The starting design is a nanobody that lies against the strands and C-terminal tail of its target, a DUF2442 domain-containing protein from Selenomonas.

Target: MLSIKINKVIPMDDMKLLVFFENGSVKQFDVGALSKDCPEFEVLRDPAIFQCVEVEPGGYGIAWNDELDCSEGELWENSIDISSK

Starting binder: EVQLVESGGGLVQPGGSLTLSCAASGSISGAELLAWYRQAPGKKRELVAGITNDDQTFYMDSVKGRFTISRDNAKNSVYLQMNSLRAEDTAVYYCTATVYNDGPLRYLMYWGQGTLVTVSS

This is the structural model for those sequences.
């Protein structure tokens, strides 16, 4: 599980992310729901900050800045699966 | 800047088929994501299907196997083929394009005005 690297991330509306894994999986992650339970993520309600998300070097996670990140394992476990046909 | 116009919605019986089309005013070949959303009465908008700039497709579980997204870059168009339609597919369907932007907002998301699909006997 932890060896599945993230290929790319696309921010969407309503504080959601599409996360594309190197194994071909596509998952939708709801940052808005996360921020309700995790106050440190409240800053992501600002679209200018939210849309700065990038895949970290090596594909082991995503980050918005030096203090806010999410590991590939957390994204894999806490996202809604969206599969190709 | 991209303008999107949907067409092809209408009234259809359960089990029927419709093809939605989305015509873009600008090039869609560079869009990071082209997608269809839908909003049923009283519900939040939800992502239905998408296709990336390298033609990877994905679908929400409830439509997988019944809906097919495609694009034709030469015609600047995006399509959603909908088969085996059910009453719960009744919604306004929106075409969207997510484009990289070199400004304060790194991505811009463009929306069409929507086309109504009603599945009813």
């Amino acid at each position: 599980m932890l060896s599945i690297k993230i290929n790319k991330v696309i921010p969407m509306d309503d504080m959601k992310l599409l996360v594309f894994f190197e194994n071909g999986s596509v998952k939708q992650f709801d940052v808005g729901a996360l921020s309700k339970d995790c106050p440190e993520f409240e800053v992501l309600r600002d679209p200018a900050i939210f849309q700065c998300v990038e895949v970290e070097p090596g594909g082991y996670g995503i980050a918005w800045n030096d203090e806010l990140d999410c590991s590939e394992g957390e994204l894999w476990e806490n996202s809604i699966d969206i599969s190709s046909k | 800047e991209v303008q999107l116009v949907e067409s092809g919605g209408g009234l259809v019986q359960p089990g029927g088929s419709l093809t939605l089309s989305c015509a873009a005013s600008g090039s869609i070949s560079g869009a990071e994501l082209l997608a269809w959303y839908r909003q049923a009465p009283g519900k939040k908008r939800e992502l239905v299907a998408g296709i990336t700039n390298d033609d990877q497709t994905f679908y929400m579980d409830s439509v997988k196997g019944r809906f097919t997204i495609s694009r034709d870059n030469a015609k600047n168009s995006v399509y959603l083929q909908m088969n085996s339609l059910r009453a719960e597919d009744t919604a306004v369907y929106y075409c969207t394009a997510t484009v990289y932007n070199d400004g304060p907002l790194r991505y811009l998301m463009y929306w069409g005005q929507g086309t109504l699909v009603t599945v009813s006997s």

Numbering runs sequentially along each chain, without an antibody scheme. In the binder's CDR2, Phe58 nestles among target Leu18, Phe20, Val26 and Ile82, while its neighbour Tyr59 follows the tail. CDR3 reaches target Pro11, Pro47, Gln51 and Glu54, and the framework meets target Met12 and Asp13. All structures and binding effects here are computed, and none is measured. Each variant is built on the running best and compared with it, beginning with this design.

Problem: Binder Tyr59 shares a backbone hydrogen bond with target Ser83 and leans on Lys85. Would you expect histidine in place of Tyr59 to help engagement?

Solution: No, predicted engagement seems unaffected. Histidine keeps no lasting contact, which suggests that tyrosine's hold on the tail is worth little.

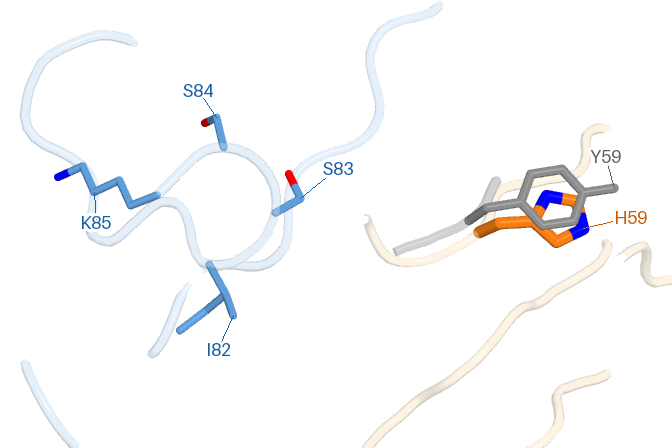
Histidine (orange) in place of binder Tyr59 (gray), with target Ile82 through Lys85 (blue). Each close-up shows one of several predicted models, with close polar atoms joined by dashes; only those that persist from model to model count as bonds in the text.

Problem: Binder Thr57, in CDR2, only grazes target Ser84 and Lys85. Is alanine in place of Thr57 beneficial, detrimental or neutral?

Solution: Neutral, as modelled. Alanine brushes the same residues, so the threonine hydroxyl seems dispensable.

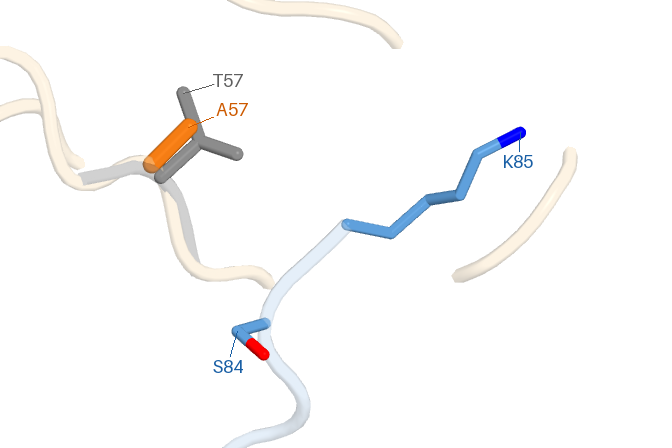
Alanine in place of binder Thr57, with target Ser84 and Lys85.

Problem: Binder Asn101, in CDR3, has no regular partner on the target. Does serine in place of Asn101 improve binding?

Solution: No, the prediction is roughly neutral. Serine finds no partner either, so this polar exchange probably goes unfelt at the interface.

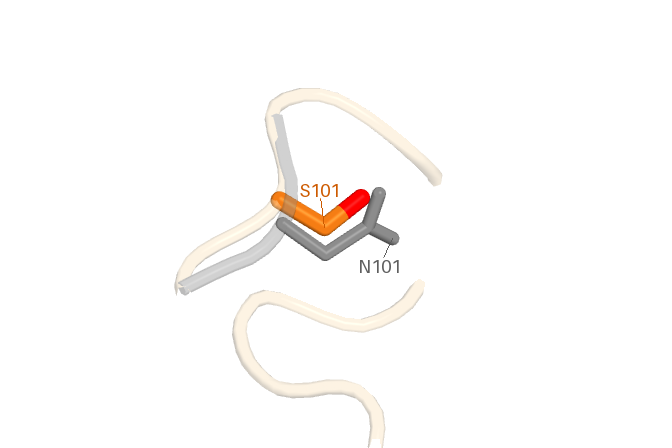
Serine in place of binder Asn101, with no target residue near enough to draw.

Problem: Return to binder Thr57, at the fringe of target Ser84 and Lys85. With leucine in place of Thr57, is binding increased, decreased or unchanged?

Solution: Predicted binding is about unchanged. Leucine also just skims the tail, apparently finding nowhere to bury its larger hydrophobic side chain.

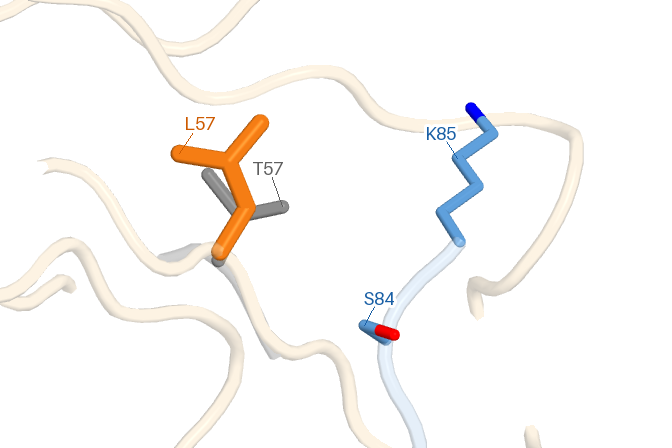
Leucine in place of binder Thr57, with target Ser84 and Lys85.

Problem: Binder Tyr107, in CDR3, rests on target Pro11, and its backbone hydrogen-bonds to target Gln51. Would you expect isoleucine in place of Tyr107 to help?

Solution: No, modelled engagement is much the same. Both contacts survive while others shuffle, so an aliphatic group seems able to stand in for this ring. The starting design remains the running best.

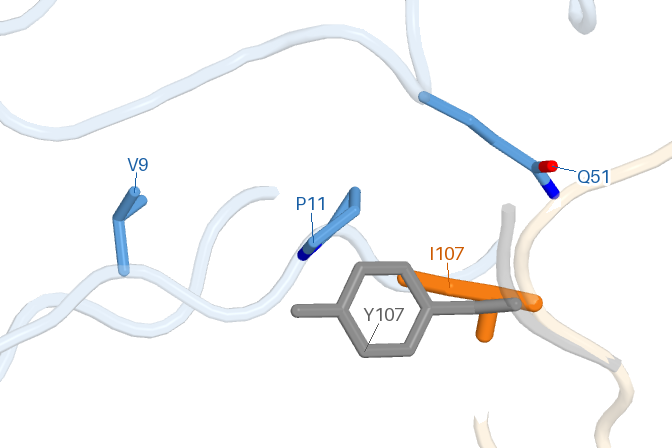
Isoleucine in place of binder Tyr107, with target Val9, Pro11 and Gln51.

Problem: Binder Tyr59 still meets target Ser83 and Lys85. Which label fits tryptophan in place of Tyr59: beneficial, detrimental or neutral?

Solution: Beneficial, by prediction, and this variant becomes the running best. Tryptophan keeps the backbone bond to target Ser83 and lies across Ser83, Ser84 and Lys85. Its broad indole ring may steady the tail, although contacts also shift elsewhere, with binder Tyr37 gaining target Asp13 and CDR3 losing target Pro47.

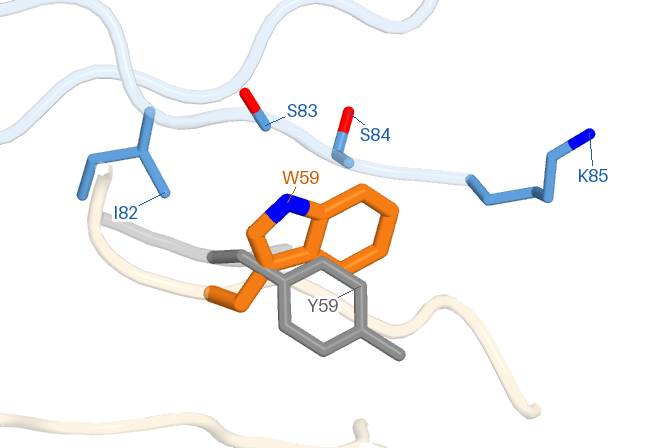
Tryptophan in place of binder Tyr59, with target Ile82 through Lys85.

Problem: Binder Phe58 now sits against target Leu18, Phe20, Ile82 and Ser84. Does tyrosine in place of Phe58 improve binding?

Solution: No, predicted binding is worse. The ring loses target Phe20 while keeping its other partners. A hydroxyl is costly to bury without a hydrogen bond, and it probably displaces the ring in this largely hydrophobic patch.

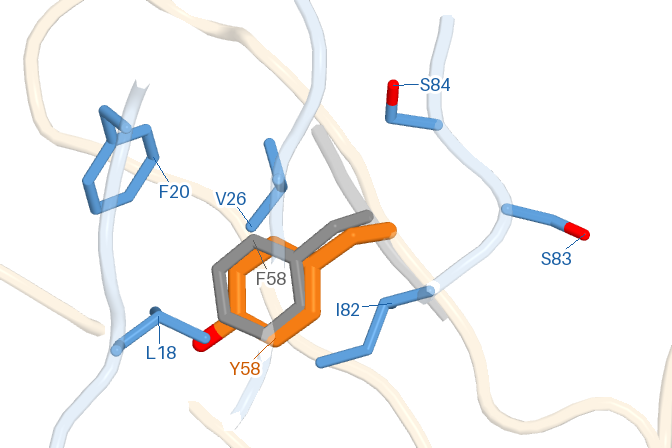
Tyrosine in place of binder Phe58, with target Leu18, Phe20, Val26 and Ile82.

Problem: In the running best, binder Tyr107 touches just target Pro11. With tryptophan in place of Tyr107, is binding increased, decreased or unchanged?

Solution: Increased, as computed, and the change is carried forward alongside Trp59. Tryptophan covers target Ile10, Pro11 and Gln51, pairs backbones with Gln51, and hydrogen-bonds to the backbone of target Val53. Indole likely offers a combination of broad surface and well-placed NH that neither tyrosine nor isoleucine supplies.

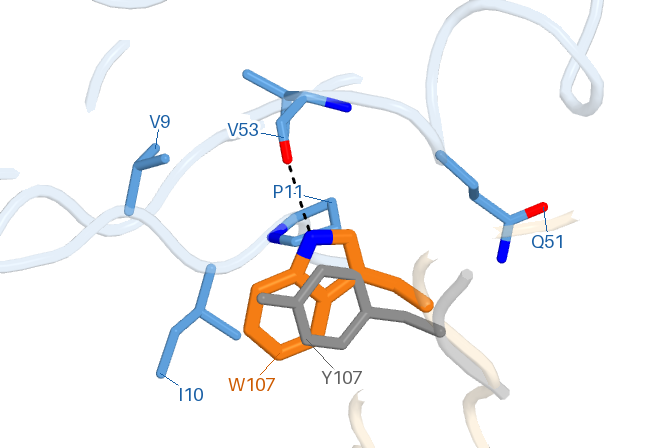
Tryptophan in place of binder Tyr107, with target Ile10, Pro11, Gln51 and Val53.

Problem: Binder Leu33, in CDR1, fits against target Ile10 and Met12. Would you expect phenylalanine in place of Leu33 to help?

Solution: No, it is expected to hinder engagement. The ring keeps target Ile10 but trades Met12 for Leu18. Binder Tyr37 also loses target Met12, and binder Asp54 loses its salt bridge to target Lys8, so the extra bulk may disturb the surrounding fit.

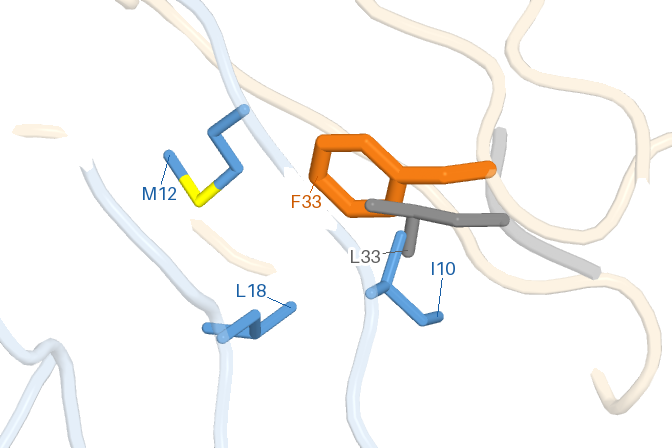
Phenylalanine in place of binder Leu33, with target Ile10, Met12 and Leu18.

Problem: Binder Asp54, in CDR2, forms that salt bridge with target Lys8. Is proline in place of Asp54 beneficial, detrimental or neutral?

Solution: Neutral, in the prediction. Proline has no persistent contact, but target Lys8 now pairs with binder Glu32 and the backbone of binder Asn53, which may compensate.

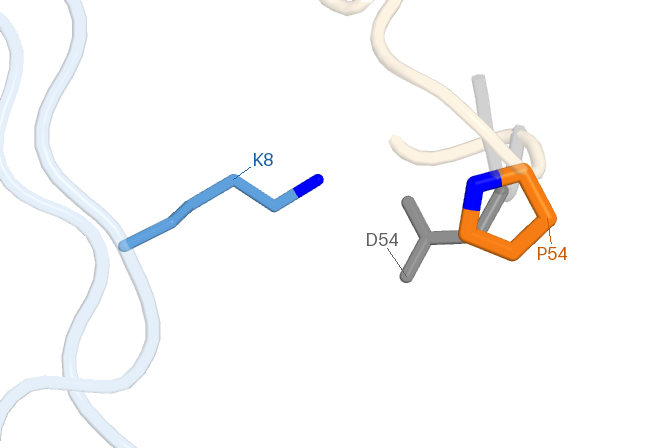
Proline in place of binder Asp54, with target Lys8.

Problem: Consider binder Phe58 again, amid target Leu18, Phe20, Ile82 and Ser84. Does asparagine in place of Phe58 improve binding?

Solution: No, predicted binding is far worse. Of those partners only Ile82 remains, and binder Gln56 loses its hydrogen bond to the backbone of target Gly24. A small polar amide presumably leaves the hydrophobic strand surface poorly covered.

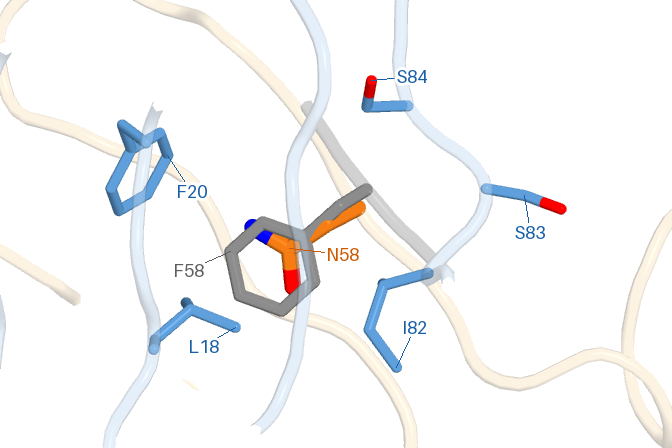
Asparagine in place of binder Phe58, with target Leu18, Phe20 and Ile82 through Ser84.

Problem: Binder Trp59 spans target Ser83 through Lys85, with a backbone bond to Ser83. With glutamate in place of Trp59, is binding increased, decreased or unchanged?

Solution: Decreased, as modelled. Glutamate merely brushes target Ile82 and Ser84 and forms no salt bridge with Lys85. Binder Thr57 also loses its backbone bond to target Lys85, suggesting that the large ring keeps the tail aligned.

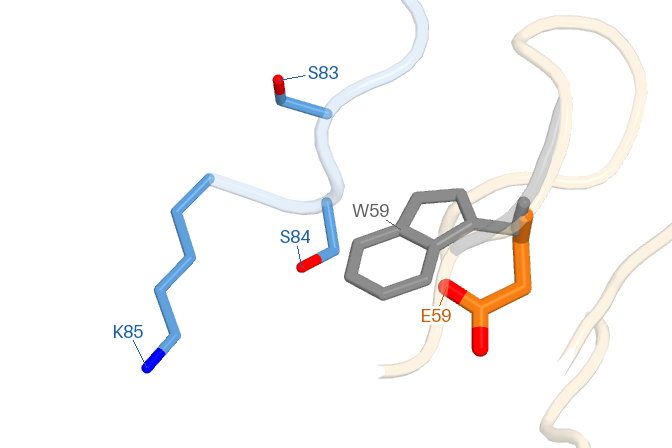
Glutamate in place of binder Trp59, with target Ser83, Ser84 and Lys85.

Problem: Binder Leu105, in CDR3, now touches target Ala48. Would you expect phenylalanine in place of Leu105 to help?

Solution: No, computed engagement seems unaffected. Phenylalanine meets the same alanine, which probably has little more surface to offer a larger group.

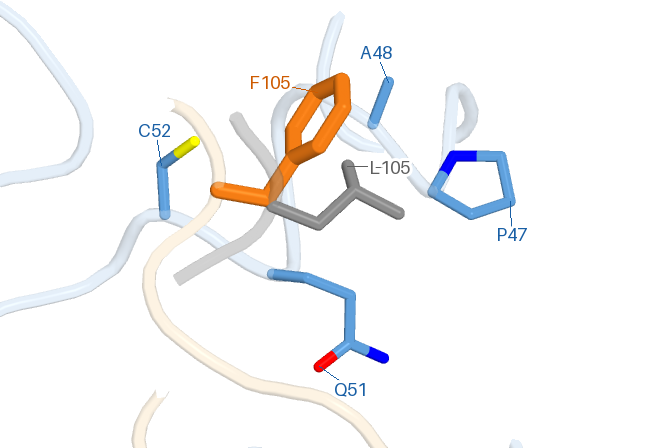
Phenylalanine in place of binder Leu105, with target Pro47, Ala48, Gln51 and Cys52.

Problem: Stay with binder Leu105, against target Ala48. Which label fits arginine in place of Leu105: beneficial, detrimental or neutral?

Solution: Beneficial, by prediction, and the change joins both tryptophans in the running best. Arginine leaves target Ala48 and takes over the salt bridge to target Glu54 from binder Arg106, which also loses its backbone bond to target Gln51. Position 105 may present the positive charge at a better angle, but the contacts alone do not explain the gain.

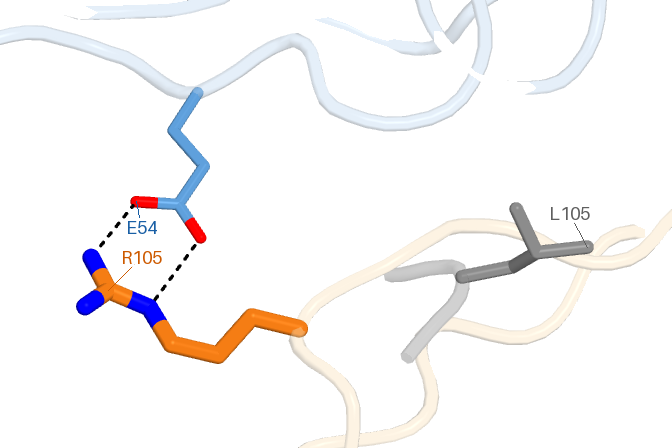
Arginine in place of binder Leu105, with target Glu54 and the earlier binder superimposed on the new pose.

Problem: Binder Asp54 still pairs with target Lys8. Does glutamate in place of Asp54 improve binding?

Solution: No, it is predicted to be roughly neutral. The longer acid only grazes target Lys8, which gains a hydrogen bond with binder Asn53. Again, this flexible lysine seems to accept other partners.

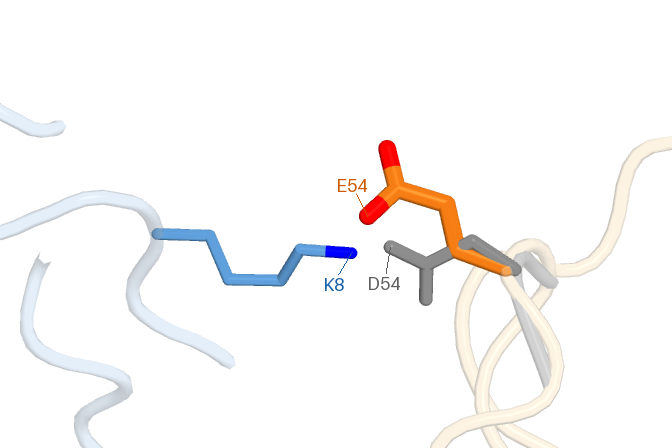
Glutamate in place of binder Asp54, with target Lys8.

Problem: Binder Thr52, in CDR2, rests against target Phe20. With tryptophan in place of Thr52, is binding increased, decreased or unchanged?

Solution: Predicted binding is decreased. Tryptophan reaches target Lys8 and Ile10 as well as Phe20, so lost contacts are no explanation. The bulky ring may crowd a space suited to a small residue.

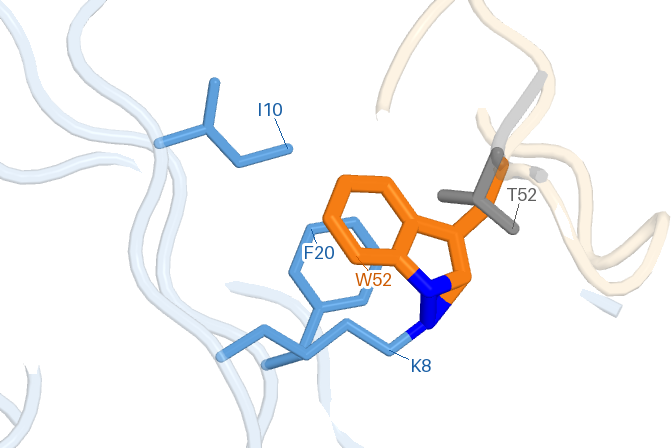
Tryptophan in place of binder Thr52, with target Lys8, Ile10 and Phe20.

Problem: Binder Trp59 lies along target Ser83, Ser84 and Lys85. With CDR3 now altered, would you expect tyrosine in place of Trp59 to help?

Solution: No, it is predicted to hinder engagement. Tyrosine makes only glancing contact with target Ile82 and Ser84, and the backbone bonds to target Ser83 and Lys85 disappear. This supports the idea that the tail needs the wider ring.

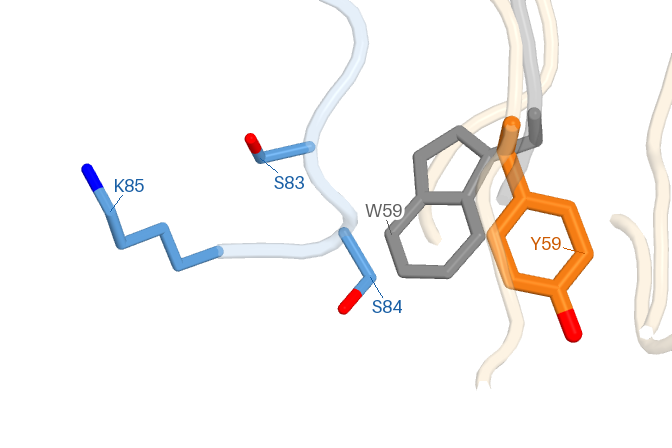
Tyrosine in place of binder Trp59, with target Ser83, Ser84 and Lys85.

Problem: Binder Thr57 pairs its backbone with that of target Lys85. Is glutamine in place of Thr57 beneficial, detrimental or neutral?

Solution: Neutral, as computed, so threonine stays. Glutamine keeps the bond and also leans on target Lys85. The useful contact here probably belongs to the backbone, which either residue supplies.

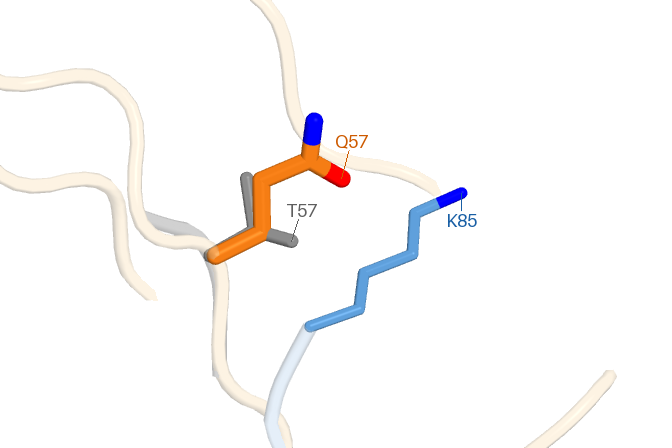
Glutamine in place of binder Thr57, with target Lys85.

The best design overall has tryptophan in place of Tyr59, tryptophan in place of Tyr107 and arginine in place of Leu105. It is predicted to bind far better than the start, and its interface is modelled with confidence.

Final binder: EVQLVESGGGLVQPGGSLTLSCAASGSISGAELLAWYRQAPGKKRELVAGITNDDQTFWMDSVKGRFTISRDNAKNSVYLQMNSLRAEDTAVYYCTATVYNDGPRRWLMYWGQGTLVTVSS

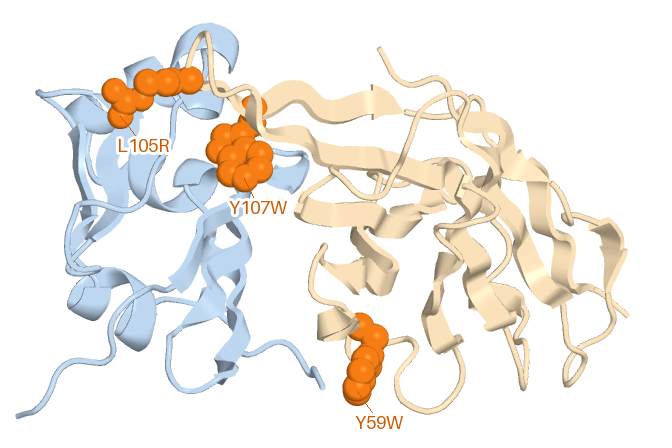
The final complex, with the target pale blue, the binder pale orange and the side chains that differ from the start as orange spheres.

What, then, does this target want from a binder? The predictions favor phenylalanine at binder position 58, covering target Leu18, Phe20 and Ile82. They favor tryptophan at 59, along the target's tail, and another at 107, over target Ile10 and Pro11 and bonded to the backbone of Val53. At binder position 105 they prefer arginine, facing target Glu54, to either hydrophobic residue tried. Binder positions 54, 57 and 101 tolerate the changes tried without benefit, while the framework contacts to target Met12, Asp13 and Asp14 remain untested.

The predictions disfavor polarity at binder position 58, especially a small amide, and giving up the indole at 59. They also favor keeping the binder's Leu33 and Thr52 over the larger aromatics tried there: a big ring appears to pay only where the target has room for it.